Target, UPF0235 protein FJ288_00640 from unclassified Planctomycetota (possibly a single domain): MAEIVRAHAAGAVLAVKVVPGSSRERVVGPLGERLKVAVRKPAEKGAANKAVCVLVAEALGLRHGDVEVLRGRARPEKDLLIRGVSPAEALRRLLTQPAEY

Starting nanobody, numbered sequentially like the target: QGQLVESGGGLVQPGGSLRLSCADAGSTSAFLVMGWYRQAPGKERELVARISVLGVTEYADFVKGRFTISRDNAKSTLYLQMNSLKPEDTAMYYCAKTGGGLGGGTYSYWGQGTRVTVSA

All structures and effects on binding here are computed, not measured.

The first trial makes R50->F and V53->W in CDR2 of the starting design, the initial template. R50 grazes target Q97, and V53 rests against target V27. Assuming the binder acquires both substitutions, the complex is predicted to be less stable, so the template stays. The variant cannot be placed reliably on the target. Tryptophan may be too large for the space beside target V27, though losing the arginine could also matter.

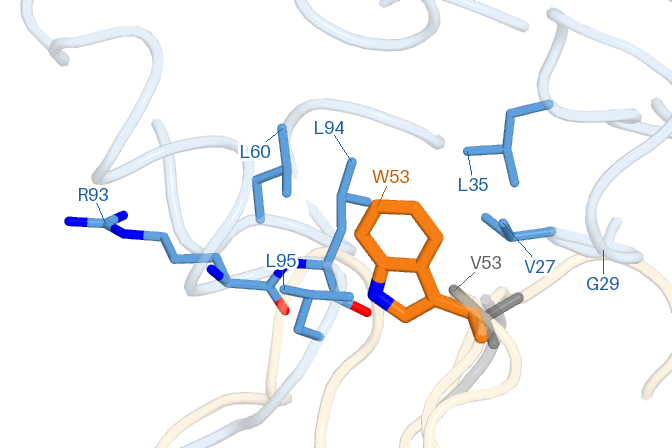
V53->W overlaid on the template's pose, with the old side chain gray, the new one orange, and target residues including V27, L35 and L94 blue. Throughout, dashed lines are the polar contacts of just the one model drawn; only those that persist from model to model count as bonds in the text.

The next trial puts S27->F and S29->R into CDR1. Both serines form backbone hydrogen bonds with target E25, and S27 also bonds to target R40. After these substitutions, predicted affinity for the target is lower, and neither is kept. No dependable pose emerges. Bulkier side chains might prevent the close approach that backbone pairing needs.

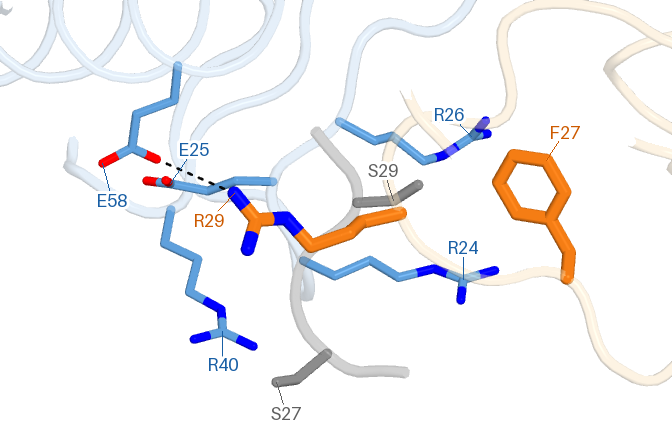
S27->F and S29->R beside target R24, E25, R26 and R40.

R50->I is now paired with Y107->W in CDR3. R50 only brushes target Q97, and Y107 has no consistent partner. Here's the takeaway for the pair: modelled binding deteriorates, and the template stands. The binding geometry is uncertain, so contacts offer no explanation. Removal of R50 is shared with the first trial, which makes it a suspect.

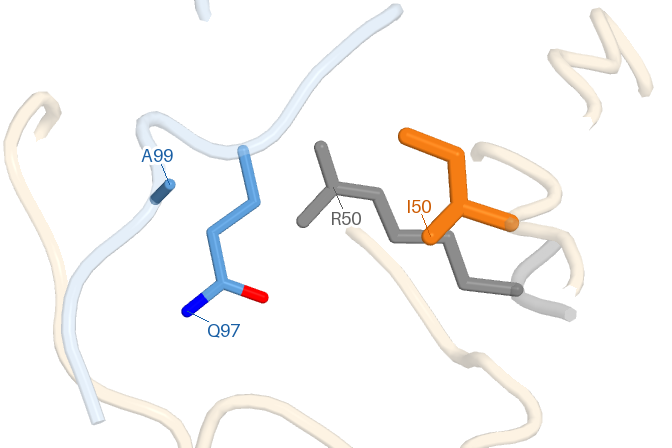
R50->I near target Q97 and A99.

In CDR3, T98->I comes with G99->K. T98 lightly touches target Q97 and P98, while G99 makes no lasting contact. After these substitutions, the binder is expected to bind tighter, and the variant becomes the template. I98 packs against target Q97, while K99 finds no steady partner. Binder L102 gains contact with target L62 and R63, although binder Y37 loses target Y101. Isoleucine offers more nonpolar surface, and replacing a glycine may restrain this flexible loop; either could contribute.

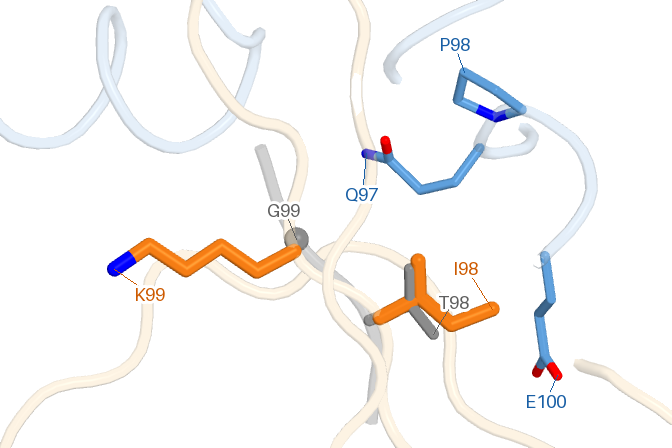
T98->I and G99->K with target Q97, P98 and E100.

Back in CDR1, the trial is S29->K with L32->H. S29 pairs with the backbone of target E25, and L32 sits among target V27, A59 and L94. The pair is evaluated for its effect on binding, and the computed call is strongly unfavorable. It is dropped, having yielded no trustworthy pose. Polar histidine is plausibly a poor match for the hydrophobic patch that leucine occupies, but the lysine may share the blame.

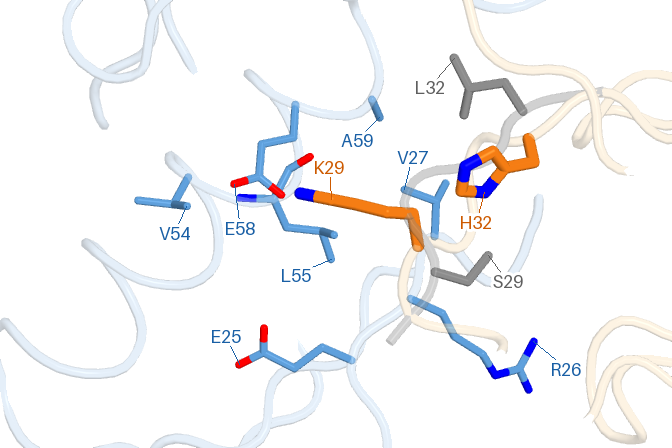
L32->H and S29->K overlaid on the template's pose, near target E25, V27 and A59.

T28->V and S29->D alter neighboring CDR1 positions. T28 skims target E25 and R40, and S29 has its backbone bond to that same E25. Assuming the binder acquires both, the complex is predicted to be about as stable as before, and the template is unchanged. Binder V28 lies against target E25, while D29 preserves the backbone bond and meets target R26. Backbone bonding can survive a side-chain swap, which may explain the tolerance, but the added packing brings no evident net gain.

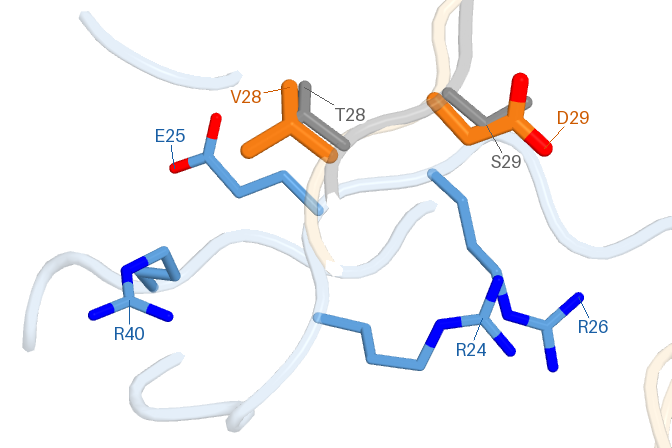
T28->V and S29->D beside target E25, R26 and R40.

The following trial combines S52->T in CDR2 with T106->F in CDR3. S52 lies against target L95, and T106 against target P98. After these substitutions, computed affinity is far lower, and both are discarded. With no reliable placement, the cause can only be inferred: a branched threonine or a large aromatic ring may crowd a close-fitting site.

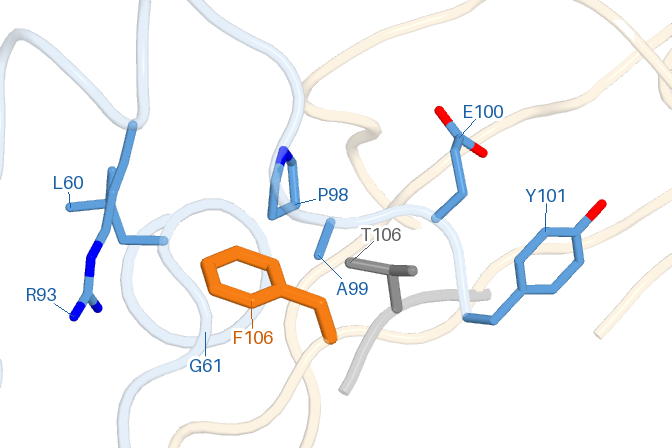
T106->F among target R93, P98, A99 and E100.

S29->D returns, this time with S52->M. The original serines contact the backbone of target E25 and the surface of target L95, respectively. Here's the takeaway for this combination: predicted binding deteriorates sharply, so the template is retained. No convincing pose is found. Since D29 is tolerated alongside T28->V, suspicion leans toward the methionine, which may be too long to fit beside target L95.

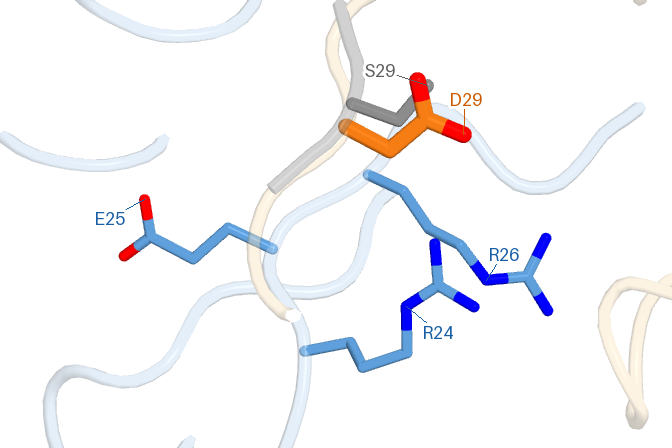
S29->D next to target R24, E25 and R26.

Within CDR3, K99->N accompanies G105->F. K99 has no regular target contact, and G105 just reaches target Y101. After these substitutions, the binder is expected to bind more loosely, and neither carries forward. N99 and F105 make only glancing contact with target A59 and A99, respectively. Binder L102 shifts from target L62 and R63 to G61, and binder N73 loses its hydrogen bond to the backbone of target V28. The loop seems to rearrange without finding a useful seat for the new ring.

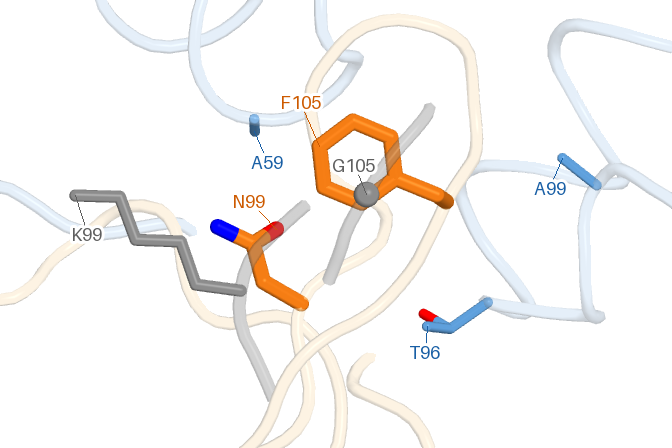
K99->N and G105->F near target A59, T96 and A99, with the old binder superposed on the new pose.

T28->V is tried again, now with G101->R in CDR3. T28 is in marginal contact with target E25 and R40, as is G101 with target G61. The pair is evaluated for its effect on binding, and the predicted call is favorable, making this the template. Binder V28 packs against target E25, R101 brushes target Y101, and binder S52 gains a hydrogen bond to the backbone of target L95. The earlier neutral result with T28->V suggests that its partner matters. Arginine may act through loop shape, since its direct contact explains little.

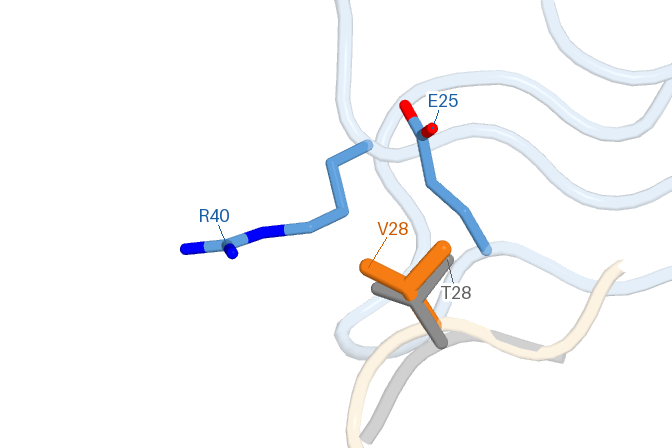
T28->V with target E25 and R40.

Next come L32->F in CDR1 and E58->G in CDR2. L32 nestles against target V27, A59 and L94, whereas binder E58 has no stable contact across the interface. Assuming the binder acquires both, the modelled complex will be much less stable, and the template stays. The variant has no well-defined pose. Phenylalanine is hydrophobic but may have an unsuitable shape for this patch, and the glycine could separately loosen CDR2.

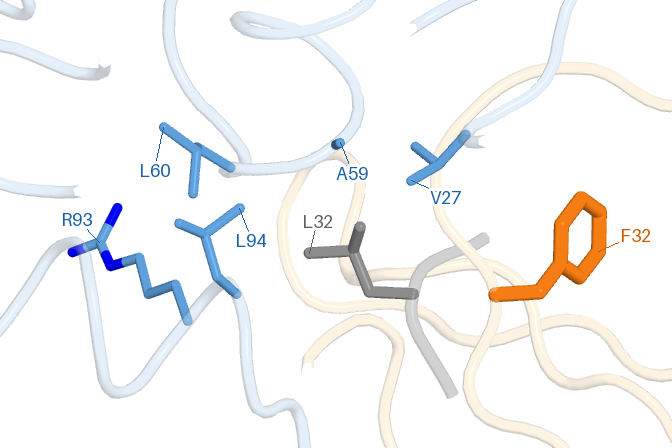
L32->F amid target V27, A59, L60 and L94.

This trial introduces asparagines through S29->N and G55->N. S29 makes backbone hydrogen bonds with target E25 and V27, while G55 in CDR2 has no steady partner. After these substitutions, predicted affinity is higher, and both enter the template. N29 keeps only the bond to target E25, N55 grazes target P30, and framework R71 gains a hydrogen bond to the backbone of target V28. Meanwhile, binder V28 and L54 lose their packing against target E25 and P30, respectively, and binder S52 loses its bond to target L95. This mixed exchange does not clearly explain the gain.

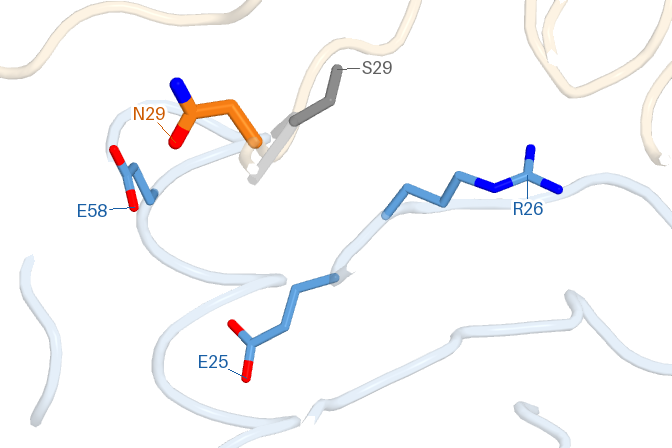
S29->N near target E25, R26 and E58.

S27->Q and V28->R follow in CDR1. S27 is backbone-bonded to target E25, which binder V28 touches only lightly. Here's the takeaway for these substitutions: computed binding holds roughly steady, and they are not adopted. Q27 retains the backbone bond, while R28 forms salt bridges with target E25 and E58 and leans on target L55. Binder N29 gains a backbone bond to target V27, but framework S76 loses its bond to target R26. Salt bridges must repay the cost of shedding water, which may limit their value here.

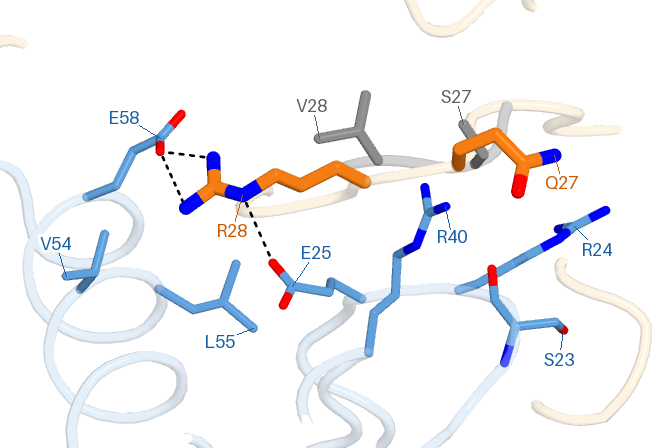
S27->Q and V28->R with target E25, R40, L55 and E58.

In CDR2, R50->K is combined with L54->H. R50 now hydrogen-bonds to the backbone of target L95 and T96, and L54 rests on target L94 and L95. After these substitutions, the binder is predicted to bind much more loosely, so both are set aside. Its position on the target is unresolved. Lysine keeps the charge but lacks arginine's reach and bonding geometry, and histidine is less suited to a leucine surface; either may be responsible.

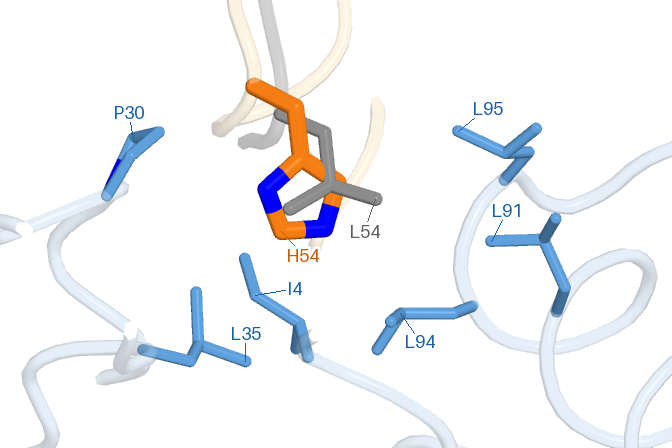
L54->H overlaid on the template's pose, near target P30, L91, L94 and L95.

N29->K and L102->R add positive charge to CDR1 and CDR3. N29 pairs with the backbone of target E25, and L102 lies across target L62 and R63. The pair is evaluated for its effect on binding, and the modelled call is unfavorable, leaving the template in place. K29 forms a salt bridge with target E25, touches target L55 and bonds to the backbone of target V27. R102 keeps only target R63, a like charge. Binder S27 loses its bond to target E25, and binder S76 its bonds to target R24 and R26. These losses may outweigh the new contacts.

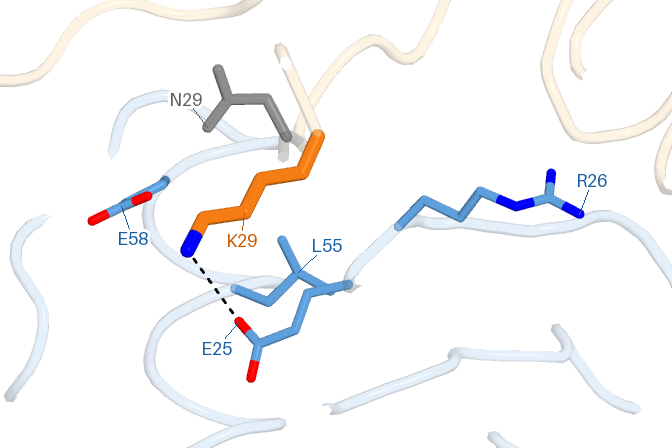
N29->K beside target E25, R26, L55 and E58.

Another trial across CDR1 and CDR3 makes F31->D and G103->S. F31 has no persistent target contact, and G103 skims target G61. Assuming the binder acquires both, the complex is expected to be far less stable, and neither is retained. No credible pose results, and the sparse original contacts do not explain the drop. The phenylalanine may support the binder's own fold, or the glycine may permit a necessary turn.

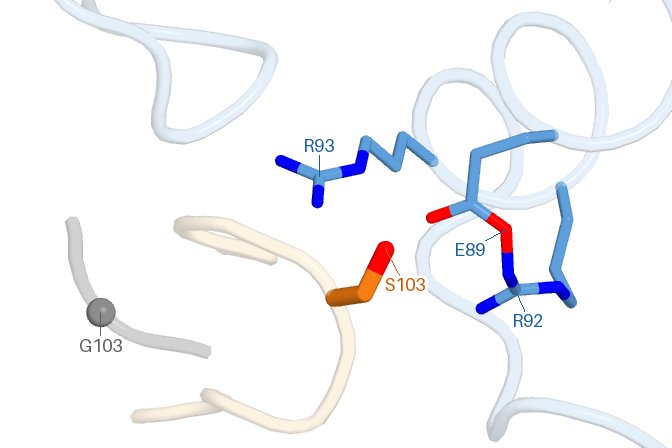
G103->S overlaid on the template's pose, with target E89, R92 and R93.

V33->T is then paired with L102->Y. V33 sits against target T96, and L102 against target L62 and R63. After these substitutions, modelled affinity is much lower, and the template stands. T33 meets target Q97 instead, and Y102 only grazes the leucine's former partners. Binder S27 and N29 lose their backbone bonds to target E25, and target L94 contacts binder V53 in place of L32. Added polarity or bulk may unsettle the fit well beyond the substituted sites.

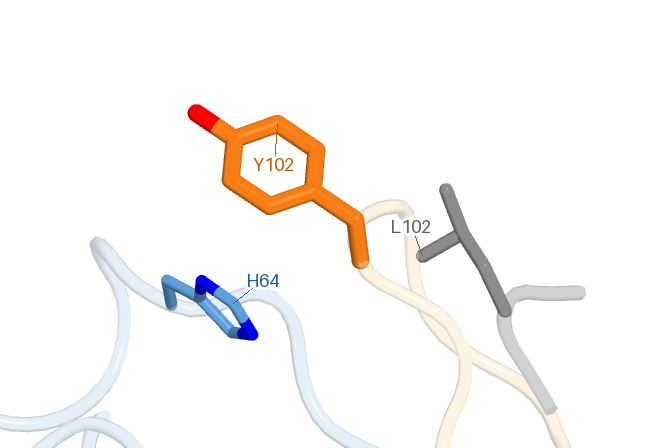
L102->Y near target H64, with the old binder superposed on the new pose.

T57->I in CDR2 comes with T106->S in CDR3. T57 has no consistent target partner, while T106 presses against target T96. Here's the takeaway for the pair: predicted binding improves, and both join the template. S106 hydrogen-bonds to the backbone of target P98, while I57 remains without steady contact. Binder L32 gains target L60, and binder Y37 gains target A99. Binder S27 and N29 give up their backbone bonds to target E25, though N29 now packs against it. The smaller serine may let the target's tail settle closer, but an indirect effect of I57 cannot be excluded.

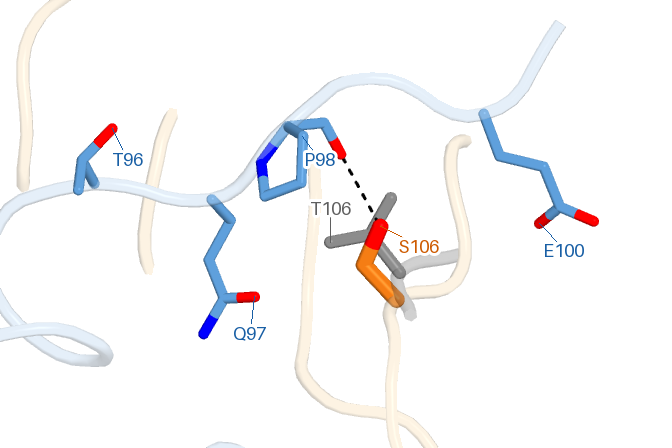
T106->S with target T96, Q97, P98 and E100.

This last template is the best design overall, carrying T28->V, S29->N, G55->N, T57->I, T98->I, G99->K, G101->R and T106->S. It is predicted to bind far better than the start, with moderate confidence in the modelled interface.

Final sequence: QGQLVESGGGLVQPGGSLRLSCADAGSVNAFLVMGWYRQAPGKERELVARISVLNVIEYADFVKGRFTISRDNAKSTLYLQMNSLKPEDTAMYYCAKIKGRLGGGSYSYWGQGTRVTVSA

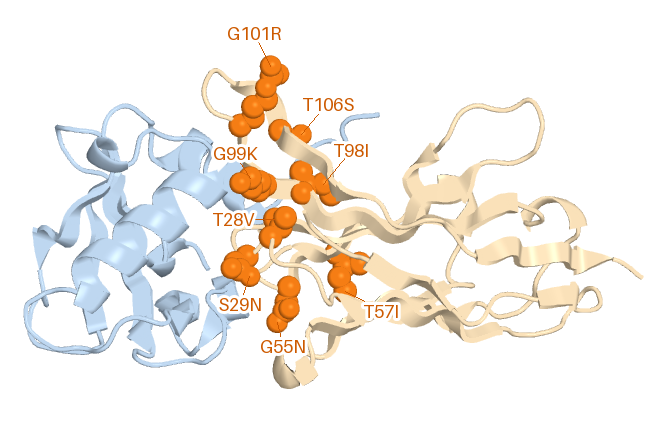
The whole final complex, with the target pale blue, the binder pale orange and side chains that differ from the start as orange spheres.

For this target, the predictions favor an aliphatic center. Binder L32 fits among target V27, A59, L60 and L94, with binder V53 also on V27 and binder L54 and V56 on target L95. Binder L102 covers target L62 and R63, while binder V33 and I98 meet target Q97. Small side chains appear to suit binder positions 52 and 106, and framework Y37, R45 and W110 receive the target's tail around A99 and Y101.

Around that center, the predictions favor hydrogen bonding: binder R50 to target T96, S106 to the backbone of target P98, and framework D24, R71, N73 and S76 to the target stretch from R24 to V28. Binder position 28 accepts varied side chains, and position 29 accommodates asparagine or aspartate, but new salt bridges to target E25 come with no net predicted gain.

The predictions argue against replacing binder R50, enlarging S52, placing lysine or arginine at 29, or putting rings at 32, 53, 54, 102 or 106. Loop glycines need individual judgment, since replacements at 55, 99 and 101 appear in favored designs and those at 103 and 105 in disfavored ones. Every trial changes two residues, so each preference for a single position remains an inference.